Client: The target is a DUF2442 domain-containing protein from Aquificales, possibly just one domain of it: MIIIEHDDHFEIGFEEFTPQNEINFSIAPLGEDYRILIFDDKQITVPYQFIKELYKKPLIKLFTYVKLEENGMIVGHPIADIEVDRNAVWKVL

The starting minibinder is: MGLVLLELRVGNHKIYVPVDLEGAKSDEEIKRRIEEQLRYDYKIKDVIVKDIKRDGNIYRMFVFMGGKIYDASFEDLQ

Predicted complex (target, then binder):
């Protein structure tokens, strides 16, 4: 999986991700130092500092990819746009 | 060190690759773990990390991958 930073959003990509329905997004704690971004059955663990950056650019463009380009470019298919709301996306674990 | 986001600078874009550096105690170990993660994610065997340099809590390096050289860095938050 990968994260791409843009000026006004993040792209997050998972290999071979084919969601059946509307994606449920949540953020779960992992100790004090980490957070888990959850997109149905796909997840990525990030340092908690990334959550601060995510709230500054609270749009995730989710995509799936089959491979990364040799030049470091990422080619994939869009899945969903997810708006991150600090008040709406927390789930208690 | 724990889990870090390795930033790759590709043209005008920043790409972050999560790398598990838990327990890494040397530049050689950091190099090996980054190379293994990039080989897995990019499905390319020819990945070389060189010239790891520390500036405070930021580690800067070069990544040779796919016949090109990329500036890379991560922040150690621990």
């Amino acid at each position: 999986m990968i994260i791409i930073e843009h000026d006004d959003h993040f792209e997050i990509g998972f290999e071979e991700f084919t969601p059946q329905n509307e994606i449920n997004f949540s953020i779960a704690p992992l100790g004090e130092d980490y957070r888990i971004l959850i997109f149905d059955d796909k997840q990525i663990t990030v340092p908690y500092q990334f959550i601060k950056e995510l709230y500054k650019k609270p749009l995730i463009k989710l995509f799936t990819y089959v491979k990364l380009e040799e030049n470091g470019m990422i080619v994939g298919h869009p899945i969903a746009d997810i708006e991150v709301d600090r008040n709406a996306v927390w789930k208690v674990l | 060190m724990g889990l870090v986001l390795l930033e790759l600078r590709v043209g005008n874009h920043k790409i972050y690759v999560p790398v598990d550096l838990e327990g890494a105690k040397s530049d050689e170990e950091i190099k090996r773990r980054i190379e293994e993660q990039l080989r897995y994610d990019y499905k390319i065997k020819d990945v070389i990390v060189k010239d790891i340099k520390r500036d405070g809590n930021i580690y800067r390096m070069f990544v040779f991958m796919g016949g090109k050289i990329y500036d890379a860095s991560f922040e150690d938050l621990q």

How does it sit?

Consultant: Its second strand pairs with a target strand, binder Lys14 and Tyr16 making backbone hydrogen bonds to target Glu5 and Ile3. Alongside, binder Leu3 and Leu5 cover target Tyr34, Thr45, Pro47 and Phe50. All structures and binding effects here are computed predictions, not measurements.

Client: What does Tyr16→Gly do to the binder?

Consultant: Tyr16 lies against target Ile3 and Glu5, hydrogen-bonding to both. The mutant is predicted to bind far worse and has no reliable pose. Glycine probably sacrifices packing and loosens the pairing strand.

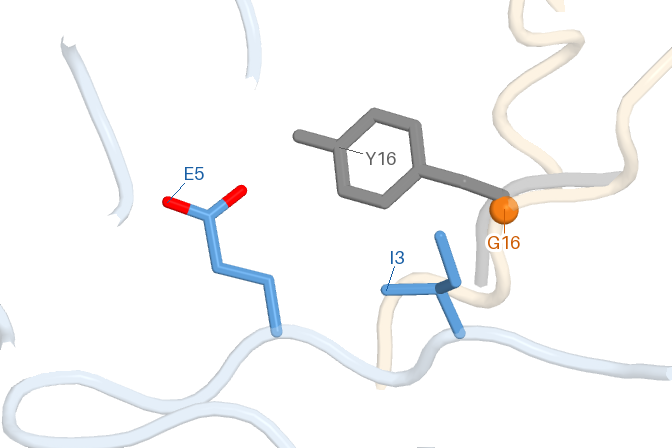
Tyr16→Gly, with the old side chain gray, the new residue orange, and target Ile3 and Glu5 blue. In every panel, a dashed line is a polar contact in that particular model; the text follows the consensus of the predictions, so the two can differ.

Client: And Lys14→Leu with Tyr16→His?

Consultant: Both original residues touch target Glu5. Predicted binding is worse. With no trustworthy pose and two substitutions, the cause stays open.

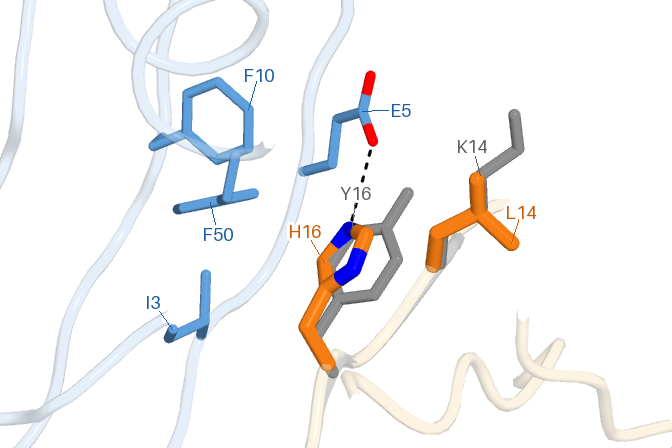
Lys14→Leu and Tyr16→His near target Ile3, Glu5, Phe10 and Phe50.

Client: What about Leu3→Tyr with Pro18→Phe?

Consultant: Leu3, on the first strand, meets target Tyr34 and Thr45; Pro18, on the second, meets target Met1 and Ile44. This pair is also predicted to bind worse. Larger rings might crowd the interface, but the pose is too uncertain to tell.

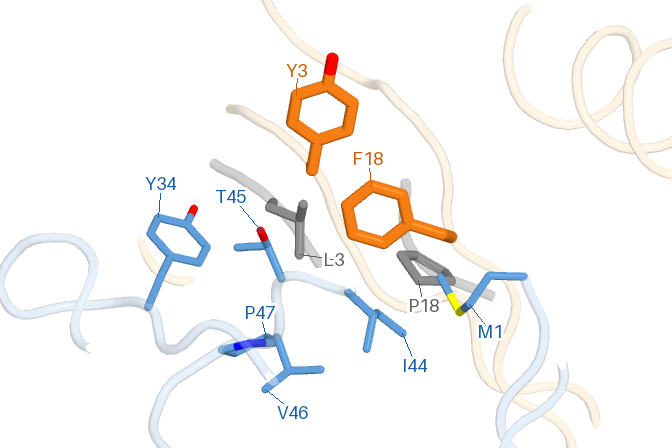
Leu3→Tyr and Pro18→Phe near target Met1, Tyr34, Ile44 and Thr45.

Client: Val17→Leu?

Consultant: Val17, on the pairing strand, only grazes target Ile2. The mutant is predicted to bind better and becomes the running best. Leucine reaches target Ile2 and Leu68, probably filling hydrophobic space. Other contacts shift too: binder Tyr42 gains a hydrogen bond to target Met1, while binder Lys43 loses its salt bridge to target Glu15.

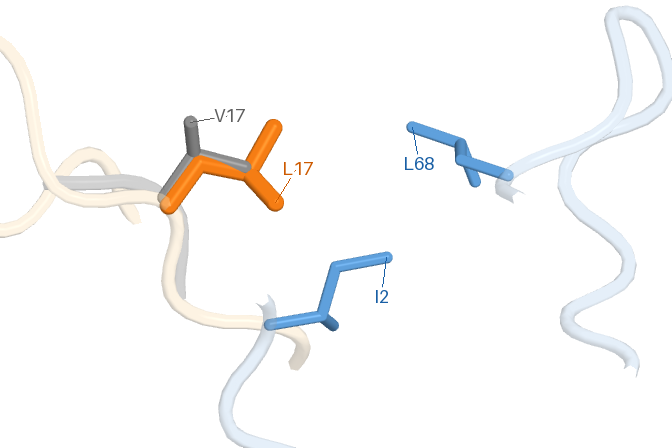
Val17→Leu beside target Ile2 and Leu68.

Client: How does Tyr16→Trp fare?

Consultant: It replaces the tyrosine over target Ile3 and Glu5, and predicted binding is much worse. Tryptophan touches both but loses the Glu5 hydrogen bond, and binder Pro18 leaves target Ile44. Its bulk may displace the strand.

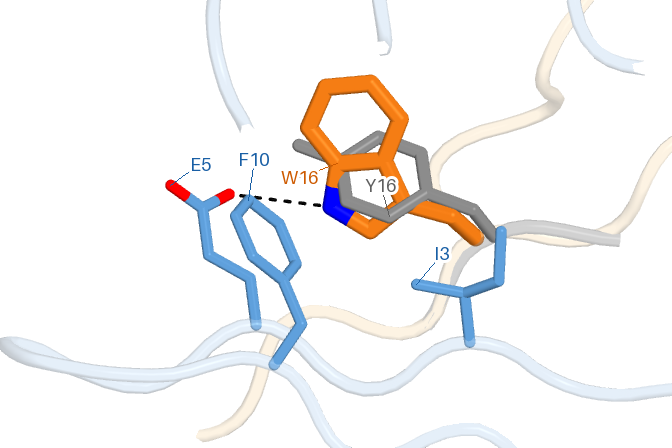
Tyr16→Trp near target Ile3, Glu5 and Phe10.

Client: And Tyr16→Leu?

Consultant: The same tyrosine contacts are at stake. This mutant is predicted to bind better, so Leu16 joins Leu17 in the running best. It keeps the backbone bond and packing with target Ile3, while binder Lys14 settles against target Glu5. Tyrosine's bond to Glu5 appears dispensable when the side chain fits well.

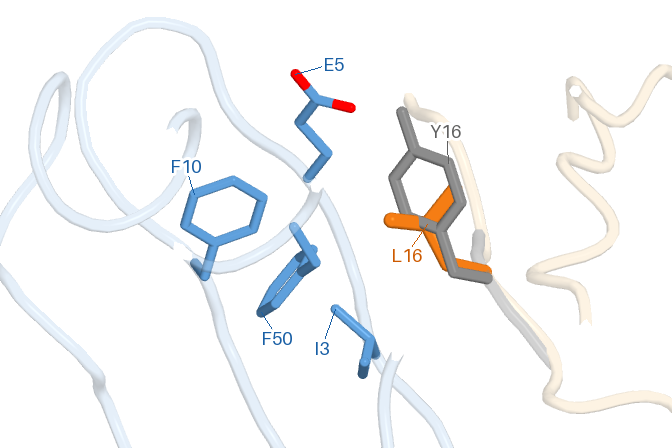
Tyr16→Leu near target Ile3, Glu5, Phe10 and Phe50.

Client: What of Pro18→Ala with Tyr70→Lys?

Consultant: Pro18 rests on target Ile44; Tyr70, on the sixth strand, hydrogen-bonds to the backbone of target Glu70 and Asn71. The prediction is far worse binding. Both replacements only brush the target, so either loss could be responsible.

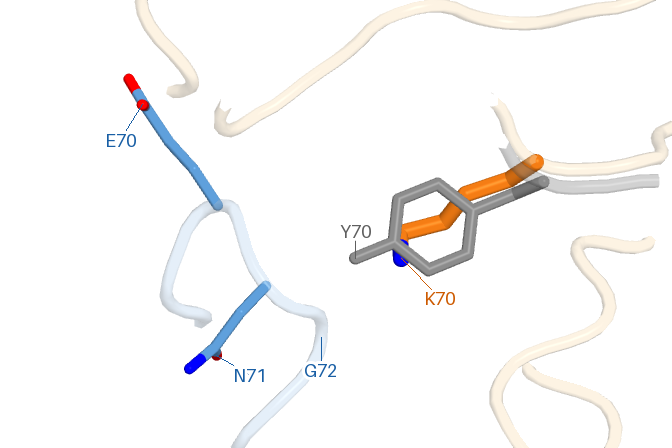
Tyr70→Lys near target Glu70, Asn71 and Gly72.

Client: His13→Arg with Lys25→Glu?

Consultant: His13, on the pairing strand, touches target Ile4; Lys25, in a loop, has no lasting contact. Together the substitutions are predicted to bind far better, and both enter the running best. Arg13 merely skims target Ile4, Gly72 and Ile74, and Glu25 finds no steady partner, so contacts don't explain the gain.

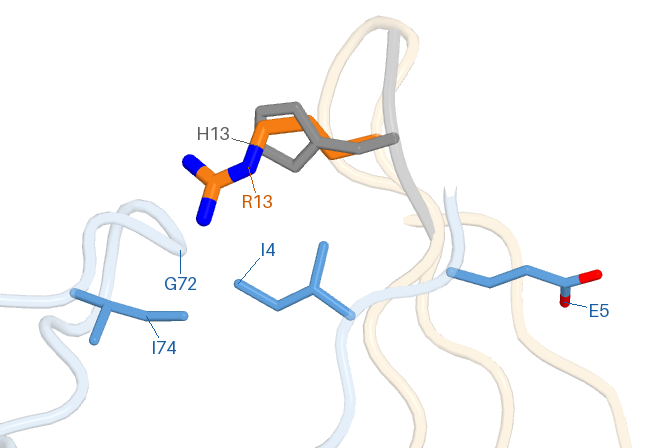
His13→Arg near target Ile4, Glu5, Gly72 and Ile74.

Client: Then Leu3→Glu with Arg13→Tyr?

Consultant: Leu3 covers target Tyr34 and Thr45, while Arg13 makes only glancing contacts. Modelled binding is much worse. Glu3 keeps target Tyr34 but loses Thr45; Tyr13 touches target Ile4 and bonds to the backbone of target Gly72. Partly burying a charge or removing arginine could each be costly.

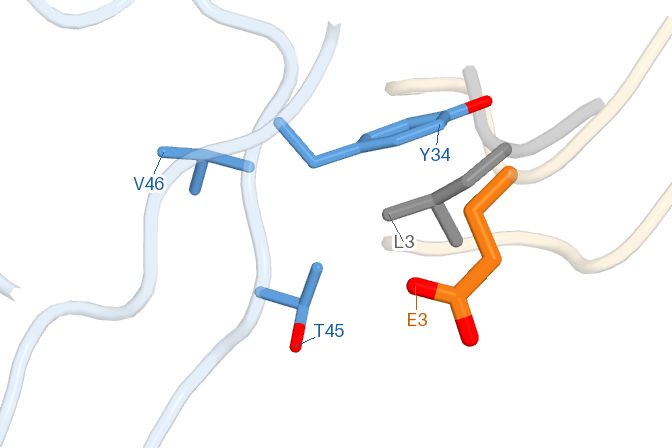
Leu3→Glu near target Tyr34, Thr45 and Val46.

Client: How about Gly66→His with Gln78→Met?

Consultant: Loop residue Gly66 hardly reaches target Glu70, and terminal Gln78 hydrogen-bonds to target Tyr34. The mutant is predicted to bind worse. His66 bonds to target Glu70, while Met78 trades the Tyr34 bond for contact with target Asp33. That trade, or losing glycine's flexibility, may be the cause.

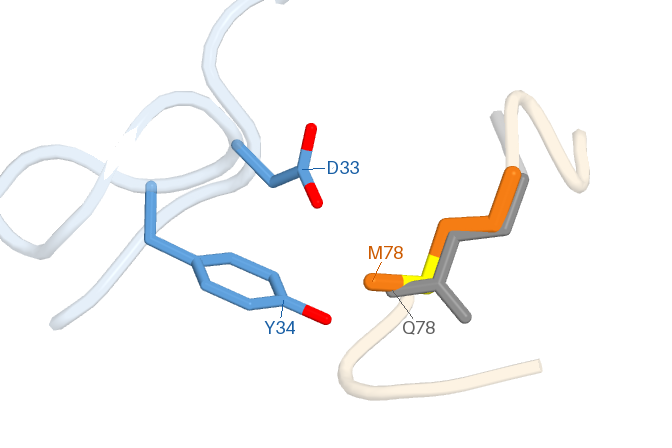
Gln78→Met beside target Asp33 and Tyr34.

Client: And the binder's Ile44→Glu?

Consultant: This loop isoleucine leans on target Leu68 and Glu70. Worse binding is predicted. Glutamate gives up that packing and sits near target Glu70, where the negative charges probably repel.

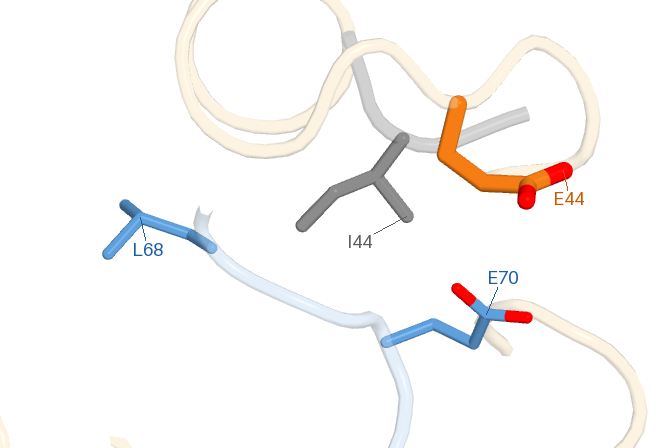
Binder Ile44→Glu beside target Leu68 and Glu70.

Client: Val10→Tyr?

Consultant: Val10, on the first strand, sits against target Gly72. The mutant is expected to bind worse. Tyrosine holds no stable contact, perhaps because its ring cannot fit so near the target backbone.

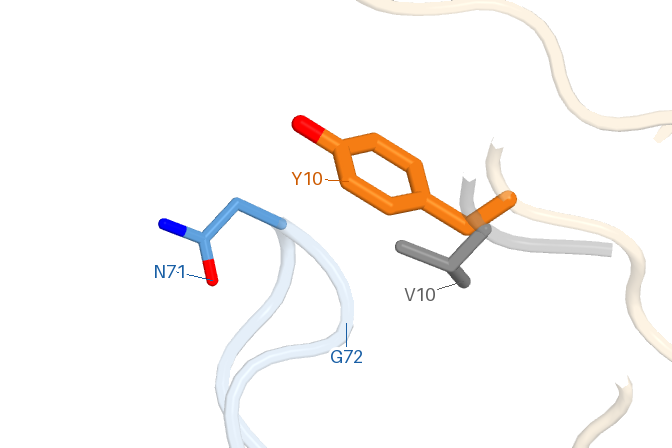
Val10→Tyr near target Asn71 and Gly72.

Client: What happens with Met65→Arg?

Consultant: Met65, on the fifth strand, lies along target Glu70. Predicted binding becomes far worse. Arginine keeps that contact and bonds to the backbone of target Glu69, but binder Leu5, Leu17 and Tyr42 lose interactions with target Ile3, Leu68 and Met1, respectively. Accommodating it may shift the whole binder.

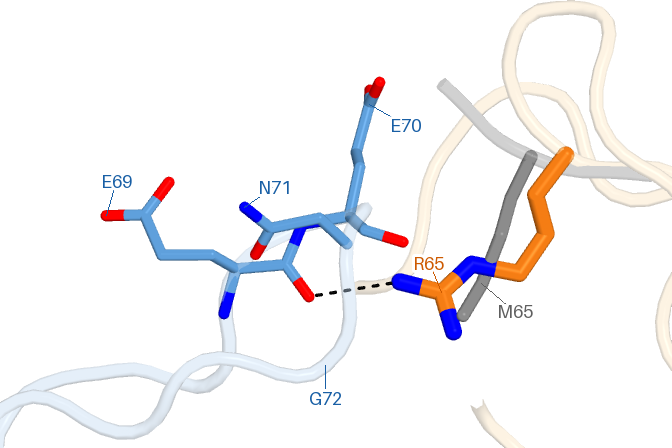
Met65→Arg near target Glu69, Glu70, Asn71 and Gly72.

Client: Leu5→Asp?

Consultant: Leu5 nestles among target Ile3, Pro47 and Phe50. With aspartate, the design is predicted to bind far worse. No dependable pose emerges; a short, charged side chain presumably suits this hydrophobic patch poorly.

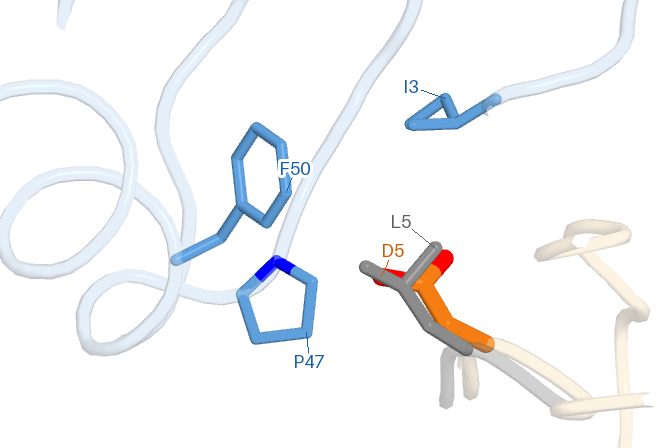
Leu5→Asp near target Ile3, Pro47 and Phe50.

Client: And Tyr42→Phe?

Consultant: From the binder's helix, Tyr42 touches target Met1, Ile2 and Leu68 and hydrogen-bonds to the Met1 backbone. The computed outcome is worse binding. Phenylalanine retains target Ile2 and Leu68 but loses Met1, suggesting that the hydroxyl is a useful anchor.

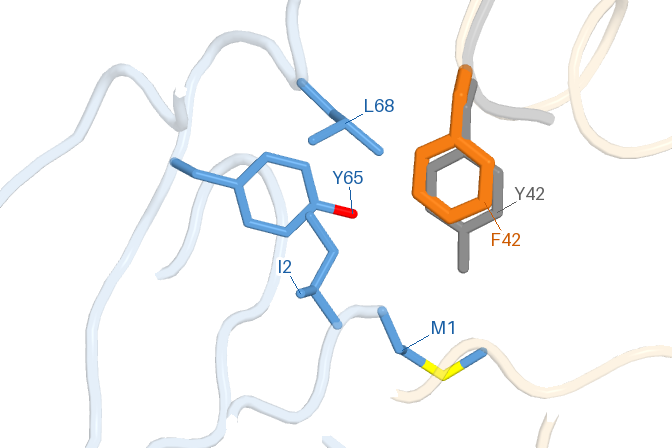
Tyr42→Phe near target Met1, Ile2, Tyr65 and Leu68.

Client: What about Leu16→Phe?

Consultant: Leu16 pairs with and rests against target Ile3. This mutant is predicted to bind much worse. Phenylalanine keeps those contacts and reaches target Glu5, while binder Lys14 loses its packing there. As with tyrosine and tryptophan, a ring seems to fit less well than leucine.

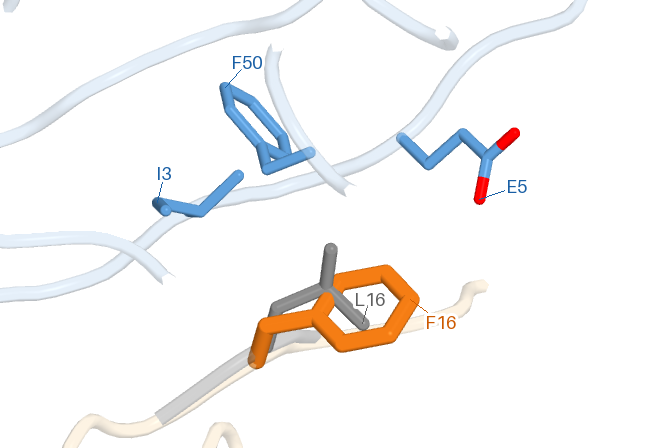
Leu16→Phe near target Ile3, Glu5 and Phe50.

Client: Val4→Ser with Ile44→Leu?

Consultant: Val4, on the first strand, grazes target Pro47; binder Ile44 touches target Leu68 and Glu70. Predicted binding is essentially unchanged, and the running best stays. Ser4 has no regular partner, while Leu44 keeps both contacts and adds target Glu69. Reduced packing by binder Tyr42 and Tyr70 may offset that addition.

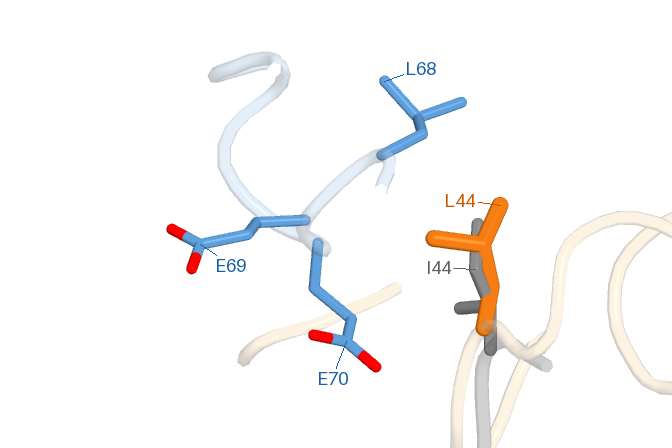
Binder Ile44→Leu near target Leu68, Glu69 and Glu70.

Client: Which design comes out best overall?

Consultant: The one carrying His13→Arg, Tyr16→Leu, Val17→Leu and Lys25→Glu. It has a confidently modelled interface and is predicted to bind far better than the start: MGLVLLELRVGNRKILLPVDLEGAESDEEIKRRIEEQLRYDYKIKDVIVKDIKRDGNIYRMFVFMGGKIYDASFEDLQ

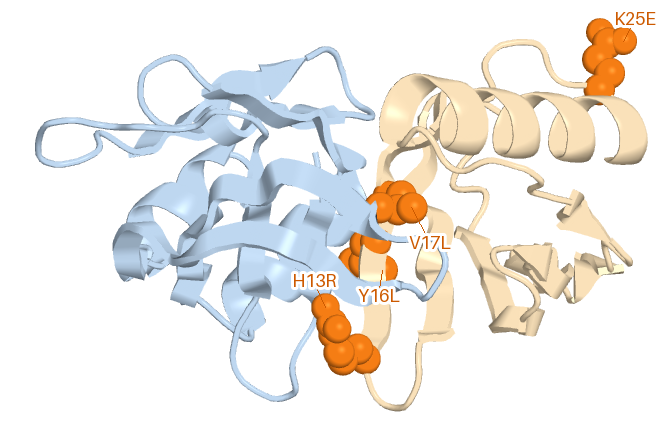
The final complex, with the target pale blue, the binder pale orange and the substituted side chains as orange spheres.

Client: So what does this target want from a binder?

Consultant: The predictions favor backbone pairing from binder positions 14 and 16 to target Glu5 and Ile3, surrounded by medium-sized hydrophobic side chains. That means leucine at 16 against target Ile3, at 17 against target Ile2 and Leu68, and at 5 against target Ile3, Pro47 and Phe50.

Around that core, they favor binder Tyr42 with its hydroxyl, a compact Val10, and uncharged packing against target Glu70 from binder Met65 and isoleucine, or perhaps leucine, at 44. Binder Leu3, Pro18, Tyr70 and Gln78 look worth keeping, as do Arg13 and Glu25 together, though that evidence comes only from paired substitutions.

They disfavor glycine or aromatic rings at binder position 16, acids at 5 or 44, and arginine at 65, where a new hydrogen bond comes with lost contacts elsewhere.